The target is a NUDIX hydrolase from Paenibacillus.

Target sequence: MIWIRQGKGLGSMKILKEIYERELQLSQKDNSHRRHGSRYWLCRDSRAVIRNHEGKTAIIHRKQDDCYTLPGGGILEGEDAISALKRGIMEELGSQIQLVGELGLIIEYRDEQELMHFCYGFAVQTKNTAEMQRAGLLSHKDNTEHDRLLWLNPQEAITTMAEHQPSSYTGKFVQLRDSTFLRRCLQV

Starting binder sequence: MAEFEVRIRLEKFPDKKRLEVTAEKLDGSGESLTQIADVKASQRIAPDVYLFVAGILAEQLKRLL

Predicted starting complex, target first:
Amino acid sequence: MIWIRQGKGLGSMKILKEIYERELQLSQKDNSHRRHGSRYWLCRDSRAVIRNHEGKTAIIHRKQDDCYTLPGGGILEGEDAISALKRGIMEELGSQIQLVGELGLIIEYRDEQELMHFCYGFAVQTKNTAEMQRAGLLSHKDNTEHDRLLWLNPQEAITTMAEHQPSSYTGKFVQLRDSTFLRRCLQV
Amino acid sequence: MAEFEVRIRLEKFPDKKRLEVTAEKLDGSGESLTQIADVKASQRIAPDVYLFVAGILAEQLKRLL
Repeated sequence: MIWIRQGKGLGSMKILKEIYERELQLSQKDNSHRRHGSRYWLCRDSRAVIRNHEGKTAIIHRKQDDCYTLPGGGILEGEDAISALKRGIMEELGSQIQLVGELGLIIEYRDEQELMHFCYGFAVQTKNTAEMQRAGLLSHKDNTEHDRLLWLNPQEAITTMAEHQPSSYTGKFVQLRDSTFLRRCLQV
Repeated sequence: MAEFEVRIRLEKFPDKKRLEVTAEKLDGSGESLTQIADVKASQRIAPDVYLFVAGILAEQLKRLL
């Protein structure tokens, strides 16, 4: 038995879900014939179910993949998941956040892309501050050739994400992952 | 019920670190599977994260065997 030292708040995060291509009906291959030499590149990401003071939560429509996703960001070198989350949300939404809790870890096995994707999920709240307003990249987008930020009541956010049908490979993974975090946080 | 031997190898290359996990059945069949997880050299990942990933891969391999 190998003892593993807990990382800074992340080594103990429970696995909430593992997502495979077959759950998304993306693979035509029978996975029971998996061969030697399969390889994944490891990627790490942070996502948040964010609530503002009106009780609304943010979701983002990603134009490229035609999917709804939670705000957040990829974890950069030298960065932990919470730091990545704060940076990504400041960039996308122009908001400072306070951590409320951990939702769990979702692992995606994107075999076509050769990616093993670790996504750390958090519950957060916008800070109630007199801080100077900053324009996020997604603020005030009226006409979009680009991604679109939506602030919705929790049930509307769940319904919007659950009823949308992304056509892209990446979109299907992302939307199942993020709807799982959303339901975990807002319905449970 | 089944017994397995799990081997974990972390290998450094100029452009990546390779985590290689092999599970082998100990029932005389010689059946084994290997899974590889690569990390770009530019990503700094703590050693305990590598052990966590190796555990996940080992469980996956045992399920496939």

All structures and binding outcomes here are computational predictions, and none has been measured.

The first mutant changes glutamine 60 to arginine in the binder's helix, where the glutamine rests against the target's Tyr109. Computed binding goes up sharply, and the mutation is carried forward. The arginine keeps that contact and hydrogen-bonds to the target's Tyr40, despite lying near its positive Arg34. Greater reach and more hydrogen-bond donors probably suit this tyrosine-rich patch.

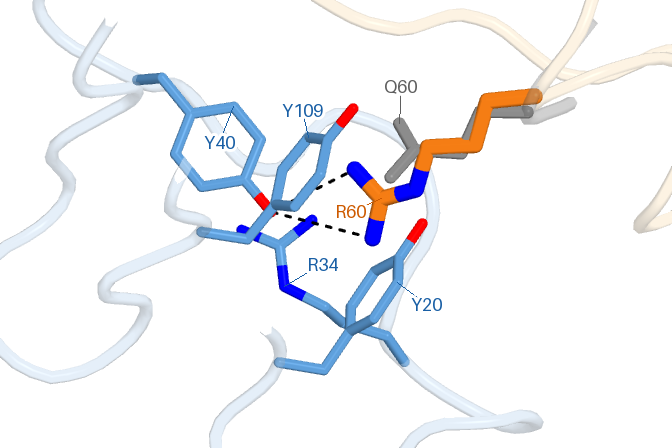
Glutamine 60 to arginine, with the old side chain in gray, the new one in orange, and the target's Tyr20, Arg34, Tyr40 and Tyr109 in blue. Dashes in these pictures mark polar contacts in a single prediction; some don't hold up in repeat predictions, and the text doesn't count them.

Also in the helix, phenylalanine 52 to tyrosine alters a ring that lies against the target's Gly11, Leu105 and Phe118. The mutation is predicted to be harmful and is dropped. The tyrosine hydrogen-bonds to the backbone of the target's Met13, but binder Arg44 and Val53 lose contacts, which may outweigh the new bond.

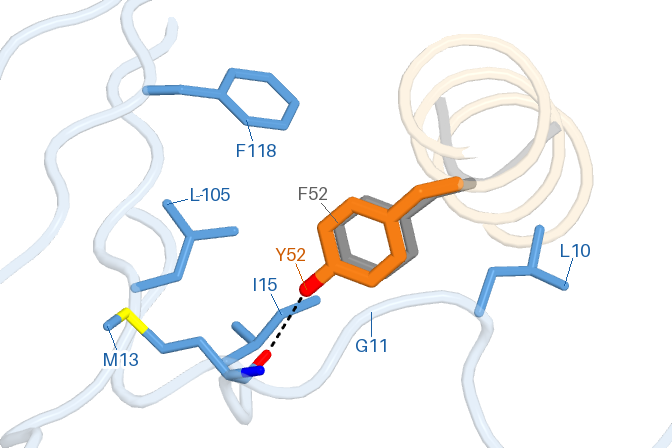
Phenylalanine 52 to tyrosine, near the target's Gly11, Met13, Leu105 and Phe118.

Lysine 16 to arginine comes together with alanine 46 to proline. The lysine, on the binder's second strand, touches the target's Trp41 near its positive Arg39, while the loop alanine has no lasting contact. This mutant is expected to be a stronger binder and becomes the best design so far. The binder shifts: Arg16 stays on Trp41 without the close like-charge pairing, Pro46 meets the target's Arg44, and the loop forms a backbone hydrogen bond with the target's Glu77. Eased repulsion or a stiffer loop could be responsible.

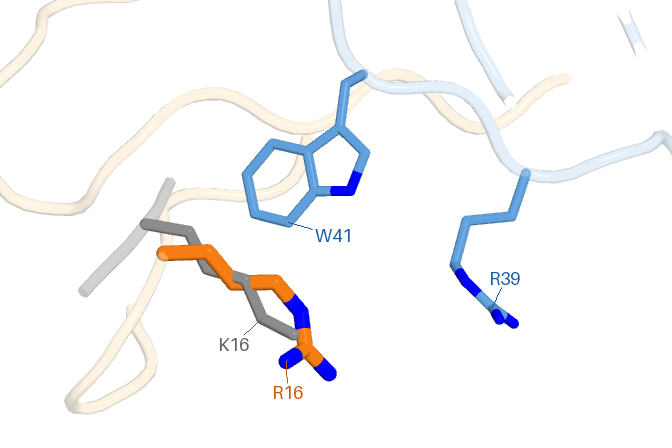
Lysine 16 to arginine, beside the target's Arg39 and Trp41.

Two helix mutations follow, valine 49 to alanine and isoleucine 56 to glutamate. The valine contacts the target's Leu42 and Phe118, and the isoleucine its Ile15, Glu18 and Ile107. Computed binding falls steeply, and both are discarded. No reliable bound arrangement emerges, but a smaller side chain at 49 and a negative charge near Glu18 could each undermine this largely hydrophobic contact.

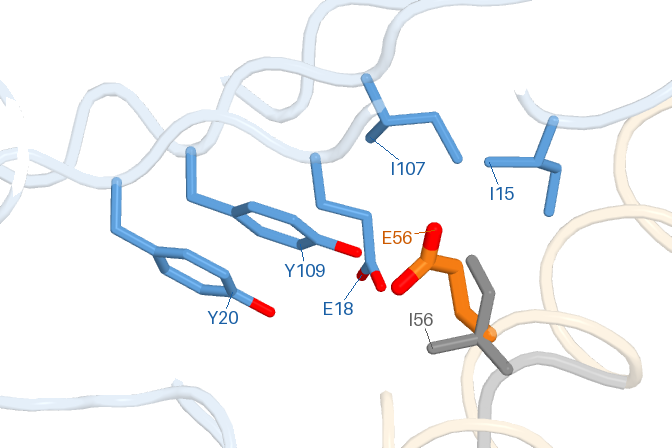
Isoleucine 56 to glutamate, overlaid on the earlier design's pose near the target's Ile15, Glu18 and Ile107.

Another mutant combines aspartate 38 to tyrosine with proline 46 to methionine. The aspartate, on the third strand, touches the target's Arg39 and Trp41 and pairs through its backbone with Tyr40 and Leu42; the proline touches the target's Arg44. A much weaker binder is predicted, so neither change stays. The contacts persist and offer no explanation, though losing a negative charge near Arg39 or the proline's rigidity might matter.

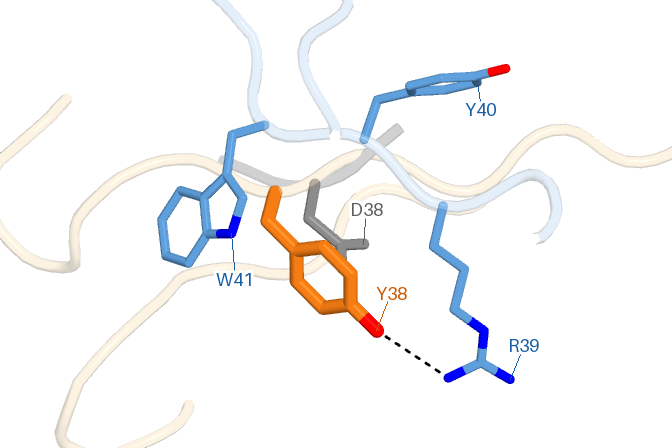
Aspartate 38 to tyrosine, alongside the target's Arg39, Tyr40 and Trp41.

Arginine 18 to leucine is paired with isoleucine 56 to lysine. The arginine, on the second strand, sits near the target's like-charged Arg39, and the isoleucine against its Ile15, Glu18 and Ile107. The pair is predicted to be very harmful and is set aside. The binder has no dependable placement. Lysine could complement Glu18, but a charge may be poorly tolerated between the target's isoleucines, and the leucine may share the blame.

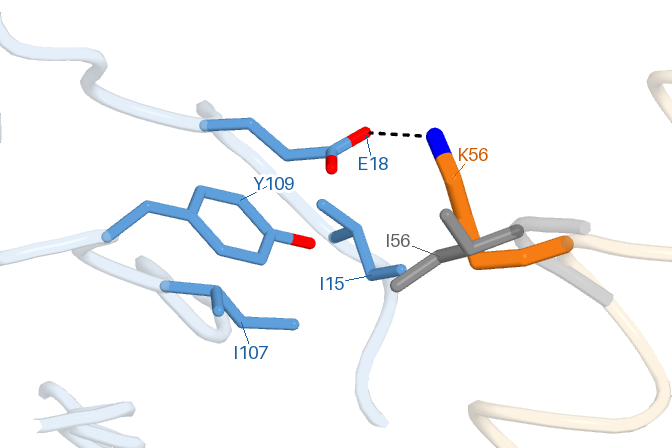
Isoleucine 56 to lysine, near the target's Ile15, Glu18, Ile107 and Tyr109.

Glutamine 35 to isoleucine now accompanies phenylalanine 52 to tyrosine. The glutamine, on the third strand, hydrogen-bonds to the backbone of the target's Ser38 and touches Tyr40 and Met116; the phenylalanine contacts the target's Met13, Ile15, Leu105 and Phe118. Computed binding goes up, and both mutations join the best design so far. Ile35 rests on Met116, binder residue 36 gains a backbone bond to Ser38, and Tyr52 keeps its neighbors while bonding to the Met13 backbone. Tyrosine alone was unfavorable earlier, so the gain may come from the hydrophobic, strand-favoring isoleucine, or from a tyrosine better suited to the shifted pose.

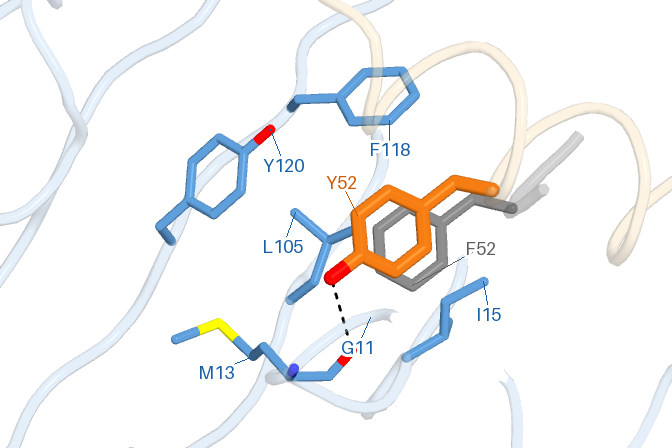
Phenylalanine 52 to tyrosine, among the target's Met13, Ile15, Leu105 and Phe118.

Glutamate 59 to tryptophan alters a helix position with no persistent target contact. Predicted binding is about the same, and the glutamate stays. The tryptophan finds no steady partner either, so its large ring apparently adds nothing.

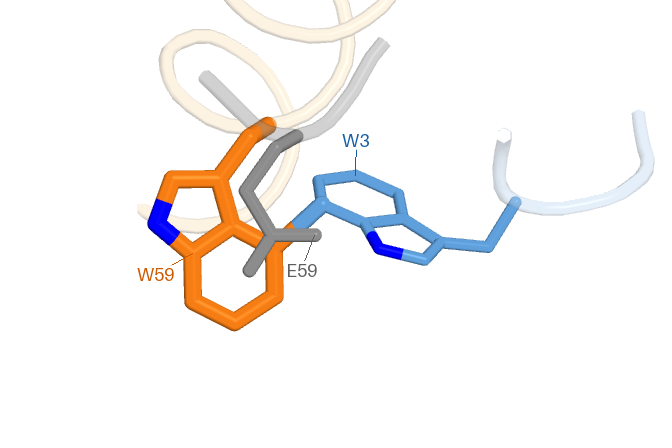
Glutamate 59 to tryptophan, with the target's Trp3.

The next mutant carries aspartate 15 to methionine and isoleucine 56 to alanine. The loop aspartate grazes the target's Trp41, and the isoleucine contacts its Ile15 and Glu18. It is expected to be a far weaker binder and is rejected. Binder Met15 makes no lasting contact, Ala56 only skims the surface, and Tyr52 loses the target's Ile15. Alanine is probably too small to fill the site, although its effect is not isolated.

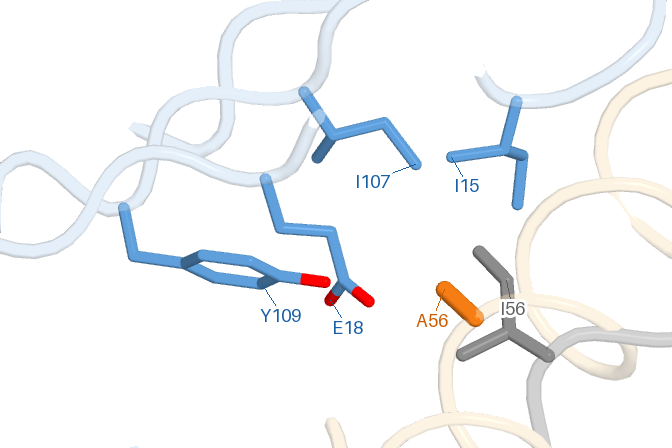
Alanine in place of isoleucine 56, facing the target's Ile15, Glu18, Ile107 and Tyr109.

Alanine 37 to valine is tried with proline 46 to asparagine. The alanine, on the third strand, brushes the target's Tyr40, and the proline lies against its Leu42 and Arg44. The pair is predicted to be harmless but no improvement, and is not kept. Val37 reaches the target's Leu42 and Met116, while Asn46 gives up Leu42 and hydrogen-bonds to Arg44. Gains and losses may cancel, and proline appears replaceable in this setting.

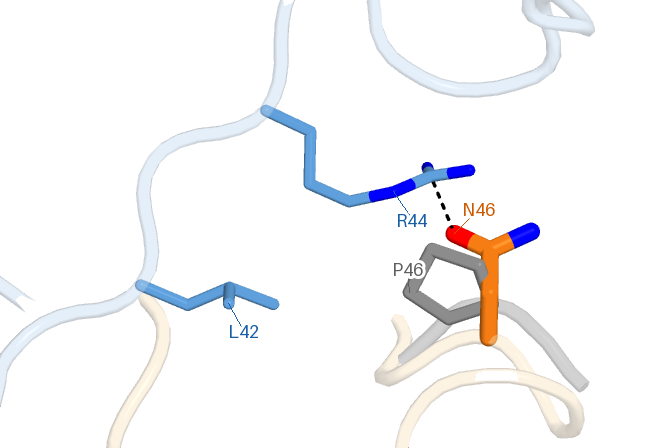
Proline 46 to asparagine, beside the target's Leu42 and Arg44.

Aspartate 15 to serine revisits the loop residue that grazes the target's Trp41. Computed binding holds level, and the aspartate remains. Serine makes no regular contact, suggesting that the aspartate is dispensable and that alanine 56 was the likelier cause of the earlier loss.

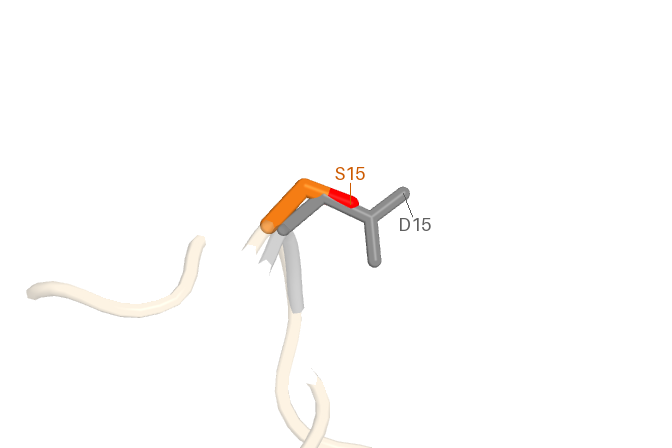
Aspartate 15 to serine, with no target residue close enough to show.

Phenylalanine 4 to histidine, on the first strand away from the target, is combined with isoleucine 36 to valine. The isoleucine touches the target's Arg39 and pairs through its backbone with Ser38 and Tyr40. Little change in binding is predicted, and neither is adopted. His4 stays out of contact and Val36 preserves every interaction, as befits a position that works mainly through its backbone.

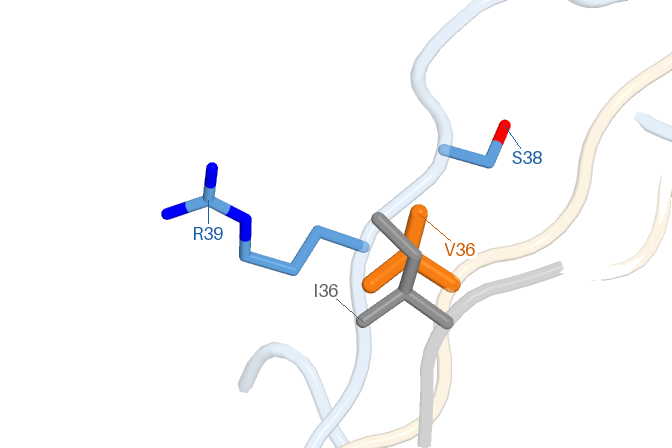
Isoleucine 36 to valine, next to the target's Ser38 and Arg39.

Glutamine 43 to asparagine and isoleucine 56 to histidine change a loop residue touching the target's Glu77 and the helix residue on its Ile15 and Glu18. Computed binding goes far down, and the mutant is abandoned. His56 hydrogen-bonds to the target's Glu18 and Tyr109, but the binder shifts, Asn43 hardly reaches Glu77, and hydrogen bonds to the target's Glu77 and Tyr120 disappear. The new polar contacts seem not to repay the disruption, whichever mutation causes it.

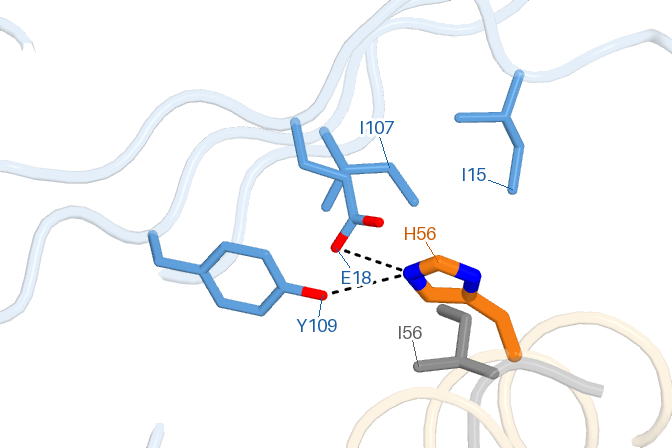
Isoleucine 56 to histidine, near the target's Ile15, Glu18, Ile107 and Tyr109.

Lysine 40 to methionine replaces a third-strand residue in slight contact with the target's Trp41. The mutation is predicted to be neutral and is not retained. Methionine sits more fully against the ring, but extra contact here apparently counts for little.

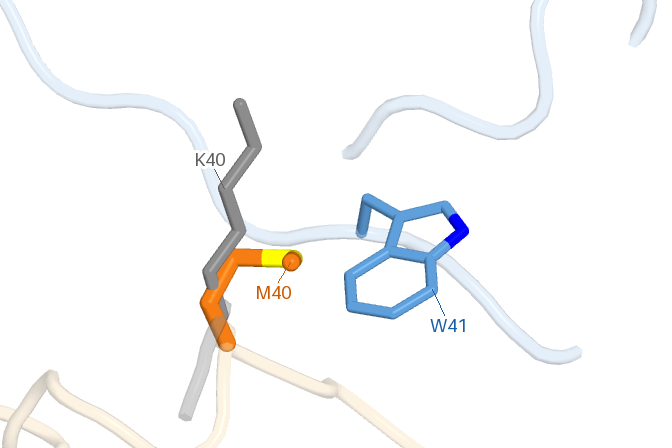
Lysine 40 to methionine, beside the target's Trp41.

Isoleucine 36 to glutamine comes with tyrosine 52 to valine. The isoleucine pairs with the target's strand and touches its Arg39; the tyrosine bonds to the target's Met13 backbone and contacts Ile15, Leu105 and Phe118. The mutant is expected to bind about equally well, leaving the best design so far unchanged. Gln36 maintains the pairing, and Val52 loses Met13 but holds the other three neighbors. Hydrophobic contact at 52 thus seems more important than the hydroxyl.

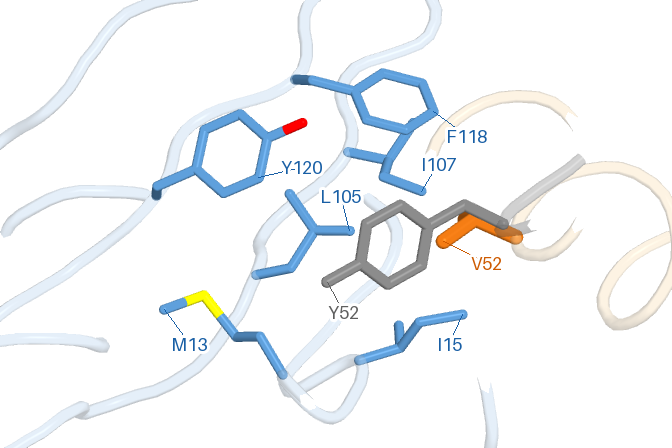
Tyrosine 52 to valine, among the target's Met13, Ile15, Leu105 and Phe118.

Arginine 18 to leucine returns, with glutamine 43 to methionine. The arginine lies near the target's Arg39 and the glutamine against its Glu77. A large drop in binding is predicted, and both are left behind. Leu18 scarcely reaches Arg39 and Met43 still touches Glu77, so the contacts do not explain the loss. Each position has now figured in two steep declines, though never alone.

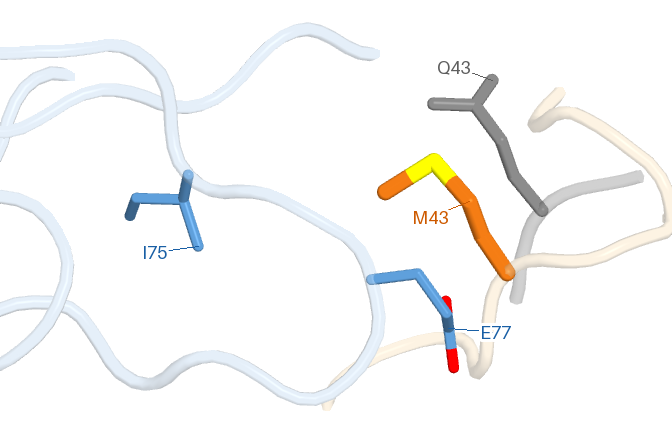
Glutamine 43 to methionine, near the target's Ile75 and Glu77.

Valine 39 to methionine and leucine 51 to tyrosine alter a third-strand residue on the target's Leu42 and a helix residue on its Trp3. This is expected to be a weaker binder and goes no further. Met39 only brushes the target's Trp41 and Leu42, Tyr51 trades Trp3 for the target's Leu10, and binder Gln43 loses its Glu77 contact. The larger side chains may fit less snugly.

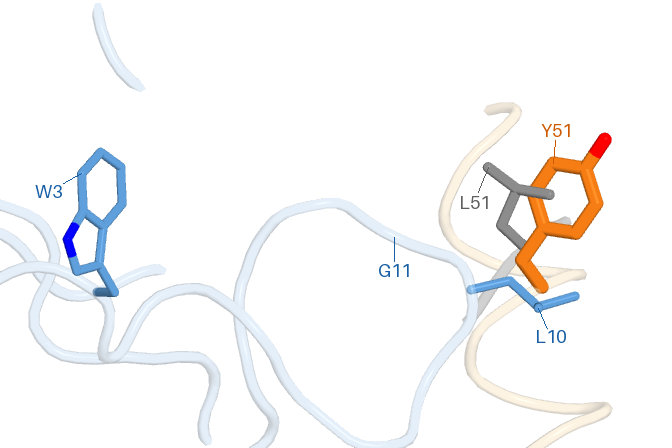
Leucine 51 to tyrosine, with the target's Trp3, Leu10 and Gly11.

Lysine 62 to leucine changes a helix residue with no stable target contact. Computed binding goes down, and the lysine is retained. Leucine also stays clear of the target, yet the binder shifts, losing contact between its Ile35 and the target's Met116 and between its loop and the target's Glu77. The effect is presumably indirect.

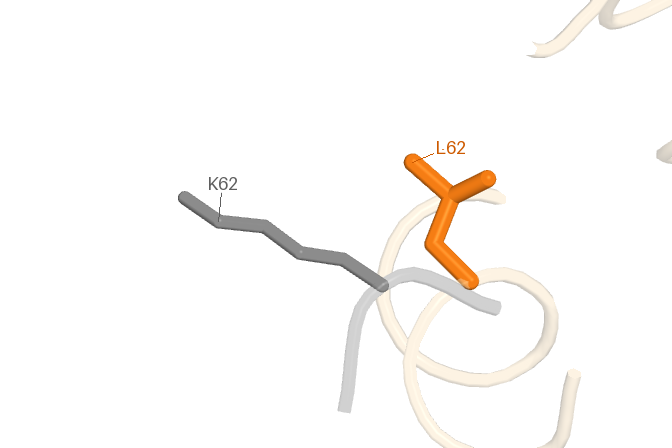
Lysine 62 to leucine, with the old binder overlaid on the new pose and no target residue near enough to show.

The best design overall carries lysine 16 to arginine, glutamine 35 to isoleucine, alanine 46 to proline, phenylalanine 52 to tyrosine and glutamine 60 to arginine. It is predicted to bind far more strongly than the starting design, with a confidently modelled interface.

Final binder sequence: MAEFEVRIRLEKFPDRKRLEVTAEKLDGSGESLTIIADVKASQRIPPDVYLYVAGILAERLKRLL

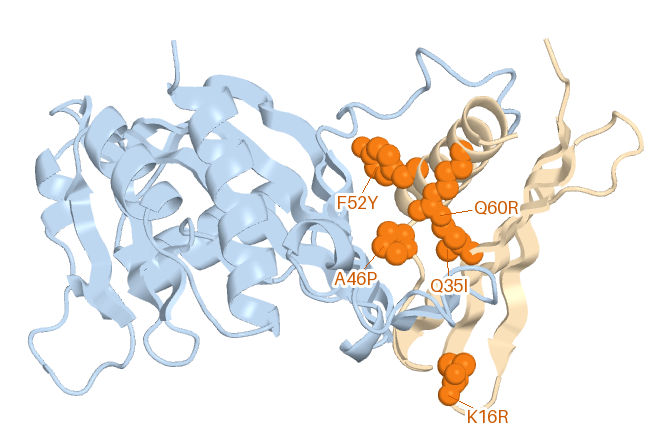
The final complex, with the target in pale blue, the binder in pale orange and the side chains that differ from the start as orange spheres.

The predictions favor a binder that pairs a strand with the target's sheet and lays a helix across the neighboring hydrophobic surface. Binder positions 36 and 38 supply backbone bonds to the target's Ser38, Tyr40 and Leu42, and 36 tolerates varied side chains. Flanking them, the favored design sets Ile35 on the target's Met116 and Val39 on its Leu42, while Arg16 meets the target's Trp41 and binder loop residues 43 and 44 hold its Glu77.

On the helix, the predictions favor hydrophobic side chains at 49, 51, 52 and 56, facing the target's Trp3, Ile15, Leu42, Leu105 and Phe118, with Asp48 bonding to the target's Tyr120. Arginine at 60 gives the clearest single gain, and in the final model it forms a salt bridge with the target's Glu18 and hydrogen bonds to its Tyr20 and Tyr109. Charged, polar or very small replacements for Ile56 are best avoided, since all accompanied large predicted losses, albeit always with a second mutation. Replacing binder Arg18, Asp38, Gln43 or Lys62 also calls for caution, and larger hydrophobic groups at 40 or 59 bring no predicted benefit.